Engineer: The target is signal peptidase I from an Acidimicrobiia bacterium.

Target sequence: MSRLRLFLTAVSATVVGFLARYVARFEAVDASMAPTIRAGDYLVATRLTGSSSRSVPPSTLVVFPHPTEADMLLVKRVVAVAGDTVGIHGGRLSVNQTALAQPWAQGALAGKGDWKLGKGQMFVLSDNRTVDTADSRTFGPIDTRSGVWRVRFRYWPISRIGAIGD

Starting nanobody, numbered sequentially along the chain: QVQLVESGGGLVQPGGSLRLSCAASGFTISDHLMSWVRQAPGEGFEWVSSIFPGGKIVDGDSAKGRFTTSRDDAKNTLYLQMSNLQPEDTGVYYCATTMETENGGPEESWGQGTQVTVSS

Backbone model:
Amino acid sequence: MSRLRLFLTAVSATVVGFLARYVARFEAVDASMAPTIRAGDYLVATRLTGSSSRSVPPSTLVVFPHPTEADMLLVKRVVAVAGDTVGIHGGRLSVNQTALAQPWAQGALAGKGDWKLGKGQMFVLSDNRTVDTADSRTFGPIDTRSGVWRVRFRYWPISRIGAIGD
Amino acid sequence: QVQLVESGGGLVQPGGSLRLSCAASGFTISDHLMSWVRQAPGEGFEWVSSIFPGGKIVDGDSAKGRFTTSRDDAKNTLYLQMSNLQPEDTGVYYCATTMETENGGPEESWGQGTQVTVSS
């Protein structure tokens, strides 16, 4: 069975090969985060260190390597961080046993499960649930040591330029 | 031809202030995303701030509360007013803009940078 592939194009080097240490650029290539992030959007993101994962604001957008697919980058929304518990039952998302409002979401929340997040972990979900995409419901929490970037703003196309997730 | 020339860097004591300028030519800066990015010795680049075509400004974590980005459209010049400078702010400061390539995607153009040194 073929899995629907999700890609972000890797960052174009700007001037110096050290850019990936603190700031990076990404192109969104699918609809998993639509309408928040649409295919063809270009994003600026800043590096998350392992120690900063507990200070990530709720609903932060992140870019990270797919846990099991080589050379694939994903963009998703953080709904829970280290120390949290996540439950998905009957189409409802709870974090620490409290229902979490999801004003960004498109479509019904499928799947079920319970997760306890350890140190350096984040639970991530697609905004667009009307398409078949992978997120933490499929691969579990992600680890910030995998190379996680916080999305700061969309910078292209010019007609859609602006802050996202702030 | 697109050119960006930074100036206004220098040596300043901790707690001091500097105003950086980025003179642009070959395009109208109010039509583009303009950004300040810095690089400390031996480090990667750090995003400082950006100003959008509509004039909205977004700041990186290090700039919030201390640095102010502005744009003078008549002079086609981007500014960074830095206050309460600390040794950690030492580095080369670049301005950058995003341009459309022949293929319709974005590409950055960068200036040469201006050195800021915060030291007693």

Analyst: All structures and outcomes here come from computational prediction, not measurement.

Engineer: The first round changes D to E at position 31, in the binder's CDR1, where D31 grazes the target's I158.

Analyst: The calculation is essentially indifferent, so the parent sequence stays. E31 also only grazes I158, and a new backbone hydrogen bond from binder G104 to target W156 brings no evident benefit.

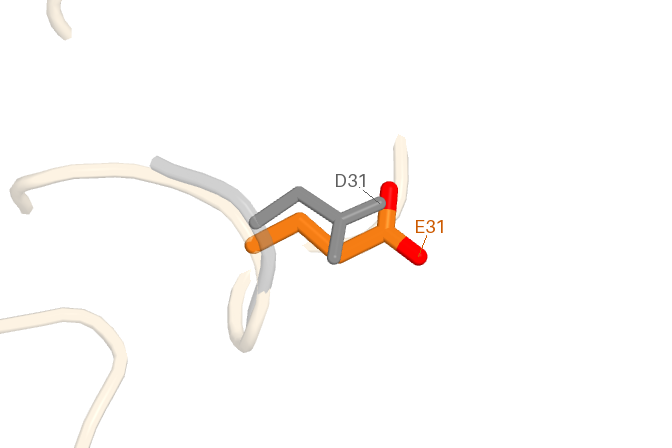
Position 31 going from D (gray) to E (orange), with no target residue (blue in the close-ups) near enough to draw. Throughout, dashed lines are the polar contacts of just the one model drawn; a bond that most other predictions lack is treated as absent in the text.

Engineer: What about F to W at position 52? This CDR2 residue rests against target F153, I161 and G162.

Analyst: It is strongly disfavored by the calculation, and no reliable pose emerges. The larger indole may not fit there.

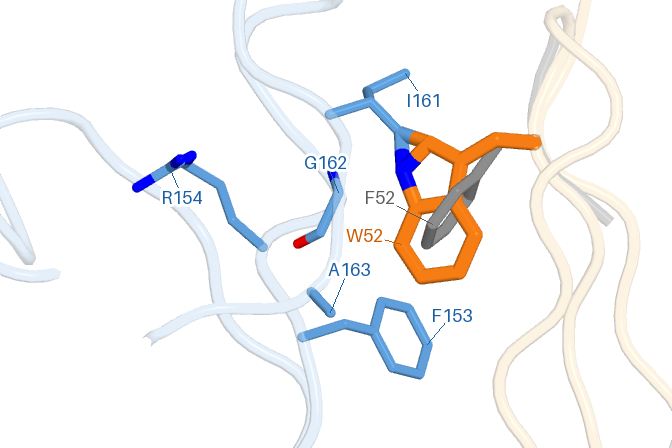
F to W at position 52, with target F153, I161 and G162.

Engineer: And P to L at position 106, in CDR3? The proline nestles against target Y42, Y155 and W156.

Analyst: The calculation heavily disfavors it, leaving the binding mode uncertain. Proline probably both fixes the loop's shape and fits compactly against those aromatic rings.

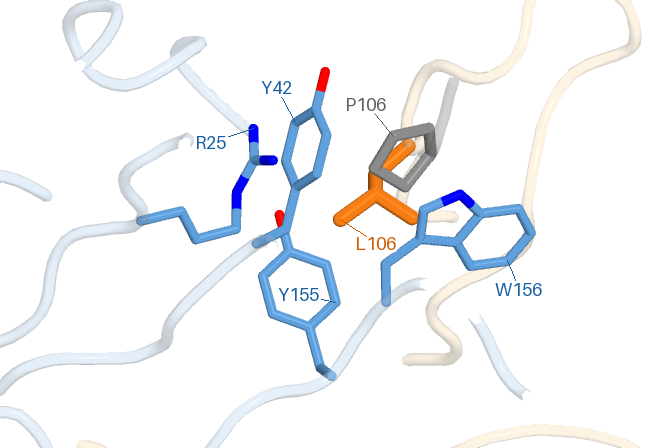
P to L at position 106, overlaid on the parent pose, with target Y42, Y155 and W156.

Engineer: Next come S to R at position 50 and E to K at position 108. In CDR2, S50 touches target F153; in CDR3, E108 forms a salt bridge with target R25.

Analyst: Together they are strongly disfavored, with no dependable docking. Lysine could repel R25 and arginine could crowd F153, but their effects can't be separated.

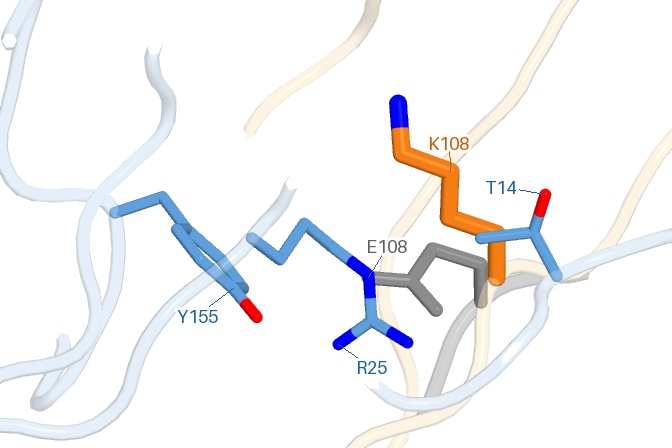
E to K at position 108, overlaid on the parent pose, with target T14, R25 and Y155.

Engineer: How does G to W at position 105 fare? This CDR3 glycine just brushes target W156.

Analyst: The calculation comes down hard against it and cannot place the binder confidently. The loop may need glycine's small size or unusual backbone angles.

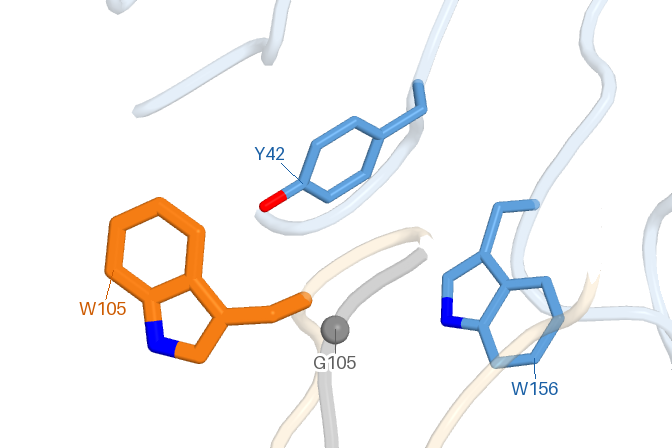
G to W at position 105, overlaid on the parent pose, with target Y42 and W156.

Engineer: Now L to I at position 33, with G to K at position 104. CDR1's L33 contacts target F153, Y155 and I161, while CDR3's G104 skims W156.

Analyst: This pair is heavily disfavored and has no settled pose. Isoleucine branches closer to the backbone and lysine restricts a flexible spot, so either could be responsible.

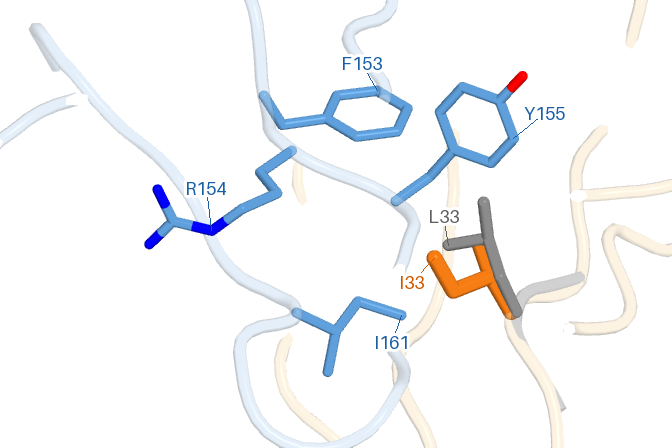
L to I at position 33, overlaid on the parent pose, with target F153, Y155 and I161.

Engineer: What of T to I at position 98? This CDR3 threonine lies against target Y155 and W156.

Analyst: The calculation favors it, and it becomes the parent sequence. The pose shifts, with I98 meeting the same two residues. Replacing a hydroxyl with hydrocarbon probably suits their aromatic faces.

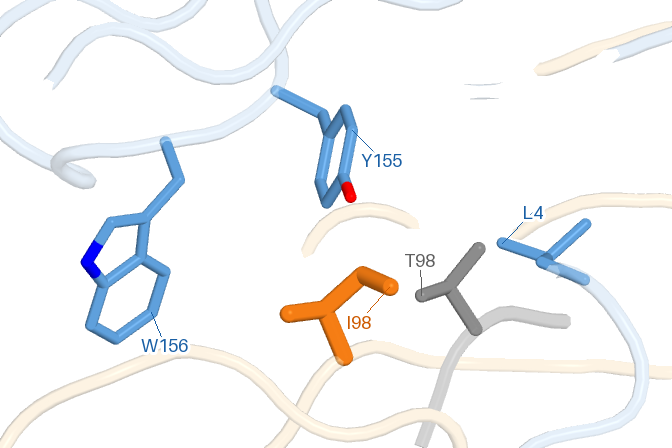
T to I at position 98, with target L4, Y155 and W156.

Engineer: The next round takes F to T at position 52, where the ring contacts target F153, I161 and G162.

Analyst: In this parent sequence it is strongly disfavored, and the docking becomes unreliable. Losing the ring may leave too little nonpolar contact in this setting.

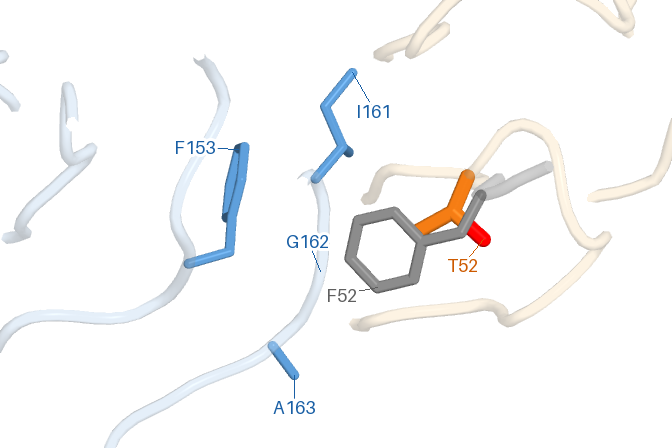
F to T at position 52, with target F153, I161, G162 and A163.

Engineer: Consider K to F at position 56 alongside G to E at position 105. CDR2's K56 grazes target A163, and G105 grazes W156.

Analyst: The calculation disfavors them by a wide margin, offering no trustworthy pose. That fits a need for glycine at 105, though F56 may contribute.

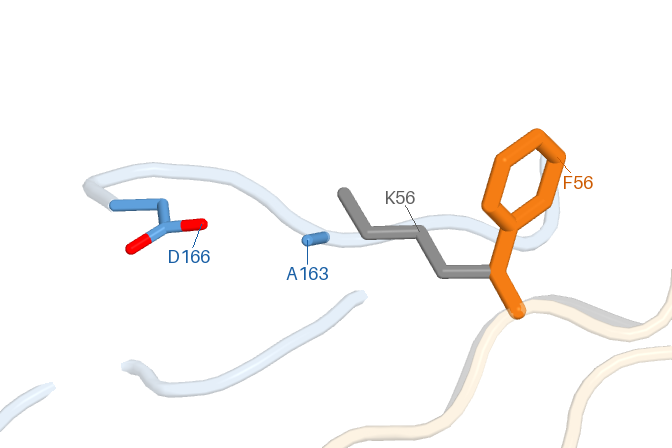
K to F at position 56, overlaid on the parent pose, with target A163 and D166.

Engineer: And E to Y at position 108, the partner of target R25?

Analyst: It is sharply disfavored, with the binder's placement in doubt. Tyrosine, like lysine, cannot form that salt bridge, which suggests the negative charge matters.

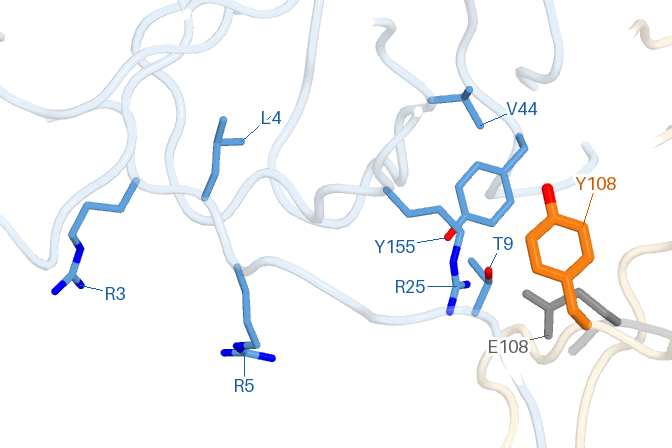
E to Y at position 108, with target residues including T9, R25 and Y155.

Engineer: What happens with S to Y at position 50, where serine touches target F153?

Analyst: The calculation strongly disfavors it and finds no convincing arrangement. Both tyrosine and arginine are much larger than serine, so space is probably limited.

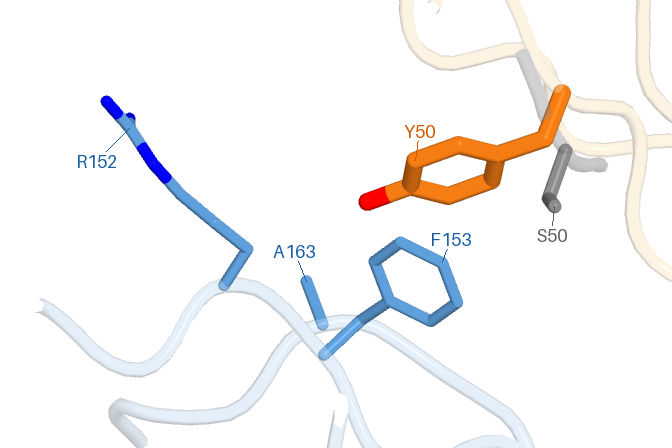
S to Y at position 50, with target R152, F153 and A163.

Engineer: Now I to N at position 98, which sits against target Y155 and W156.

Analyst: That is disfavored, so I98 stays. N98 keeps both neighbors. Elsewhere, binder L33 gains contact with target I161 and binder G104 hydrogen-bonds to W156, but binder D61 loses its salt bridge to target R152. Since isoleucine outdoes both threonine and asparagine, a nonpolar side chain appears preferable.

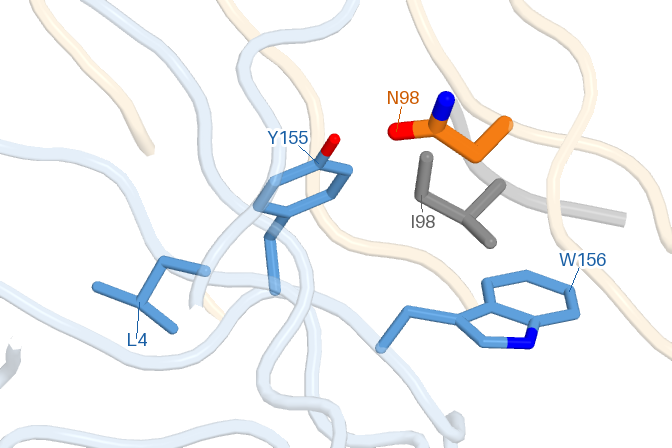
I to N at position 98, with target L4, Y155 and W156.

Engineer: Take P to V at position 53 with P to T at position 106. CDR2's P53 lightly touches target I161; P106 meets Y42, Y155 and W156.

Analyst: The combination is heavily disfavored, and its pose is unresolved. Both loops lose a backbone constraint. The earlier leucine result casts suspicion on 106, but the effect at 53 remains unknown.

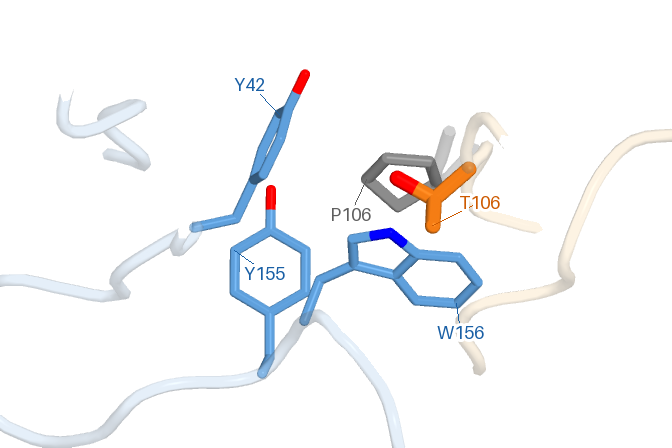
P to T at position 106, overlaid on the parent pose, with target Y42, Y155 and W156.

Engineer: How about G to Y at position 104, which skims target W156?

Analyst: The calculation weighs heavily against it, with no credible docking. So faint a contact doesn't explain that; the loop's turn may depend on glycine.

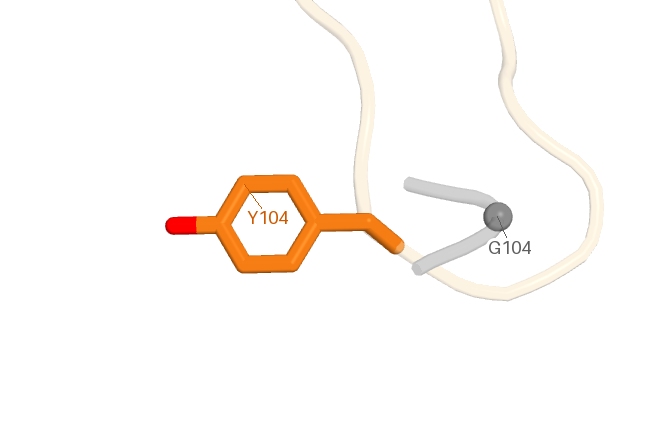
G to Y at position 104, overlaid on the parent pose, with no target residue near enough to draw.

Engineer: And E to R at position 100? This CDR3 glutamate leans on target W156.

Analyst: It too is strongly disfavored and yields no firm pose. Arginine can pair well with tryptophan, so the contact alone gives no explanation. Its length or reversed charge may disturb the loop.

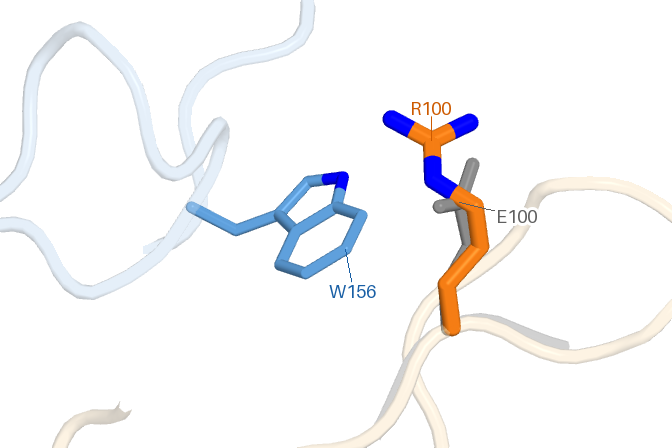
E to R at position 100, overlaid on the parent pose, with target W156.

Engineer: This round has V to L at position 58, in CDR2, where valine touches target F153.

Analyst: It is favored by the calculation and joins I98 in the parent sequence. L58 keeps F153 and also reaches target A163, so the longer side chain probably extends the nonpolar contact.

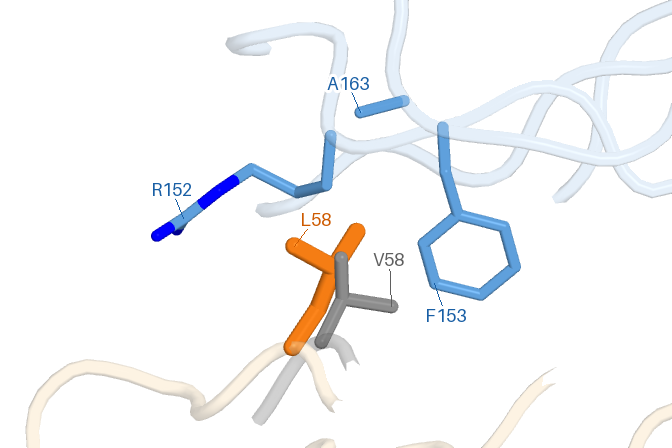
V to L at position 58, with target R152, F153 and A163.

Engineer: What about T to N at position 101, a CDR3 residue without consistent target contact?

Analyst: The calculation shows no real preference, and T101 stays. Asparagine finds no lasting partner either, as expected for a polar swap away from the interface.

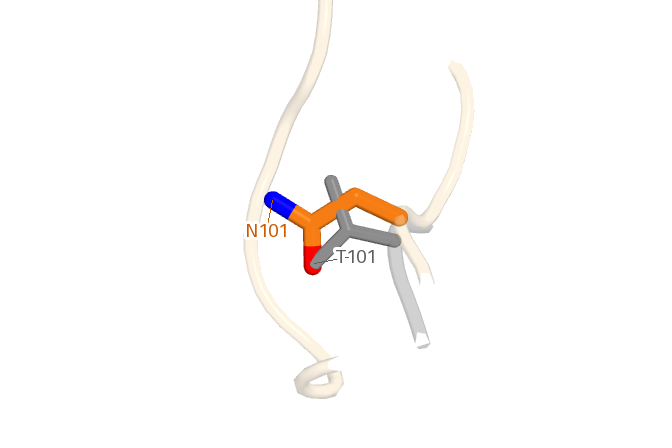
T to N at position 101, with no target residue near enough to draw.

Engineer: Now D to E at position 31 together with F to T at position 52. Here D31 has no regular target contact, while F52 meets target F153, I161 and G162.

Analyst: The calculation favors the pair, and both are kept. E31 grazes target I158, and T52 retains only I161. Binder S50 loses contact with F153, while binder K56 gains a salt bridge to target D166.

Separately, in earlier parent sequences, E31 is neutral and T52 strongly disfavored, so neither can take the credit. Perhaps L58 now covers F153 well enough to spare the ring, with the new salt bridge compensating.

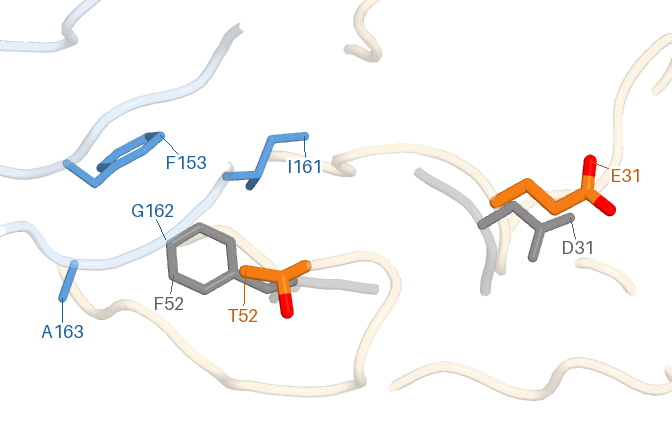
F to T at position 52 and D to E at position 31, with target F153, I161, G162 and A163.

Engineer: Which design comes out best overall?

Analyst: The one carrying E31, T52, L58 and I98. The calculation favors it far above the start, although its predicted interface is only moderately confident.

Final sequence: QVQLVESGGGLVQPGGSLRLSCAASGFTISEHLMSWVRQAPGEGFEWVSSITPGGKILDGDSAKGRFTTSRDDAKNTLYLQMSNLQPEDTGVYYCATIMETENGGPEESWGQGTQVTVSS

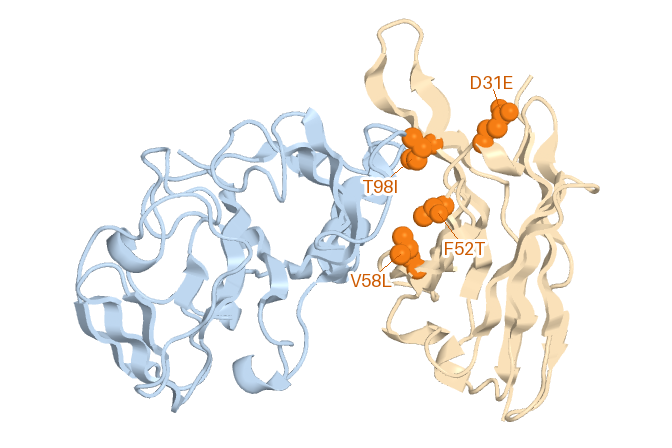
The final complex, with the target pale blue, the binder pale orange and the changed side chains as orange spheres.

Engineer: What does this target want from a binder?

Analyst: The predictions favor nonpolar cover for the aromatic strand residues F153, Y155 and W156. The binder supplies it through I98, L58, L33 and P106, with E100 also against W156. Its framework contributes through W47 on target V23, R152 and F153, F45 and E43 on the helical V15, L19 and Y22, and W110 on T9 and V11, though no round probes these.

Around that core, the modelled complex pairs opposite charges: binder E108 with target R25, binder D61 with target R152, and binder K56 with target D166. Only E108 is tested alone.

The predictions favor keeping position 50 small and preserving G104, G105 and P106. They disfavor polar residues at 98, arginine at 100, loss of the acid at 108 and tryptophan at 52. Threonine at 52 is favored only alongside E31 and L58, so a substitution's value can depend on the sequence around it.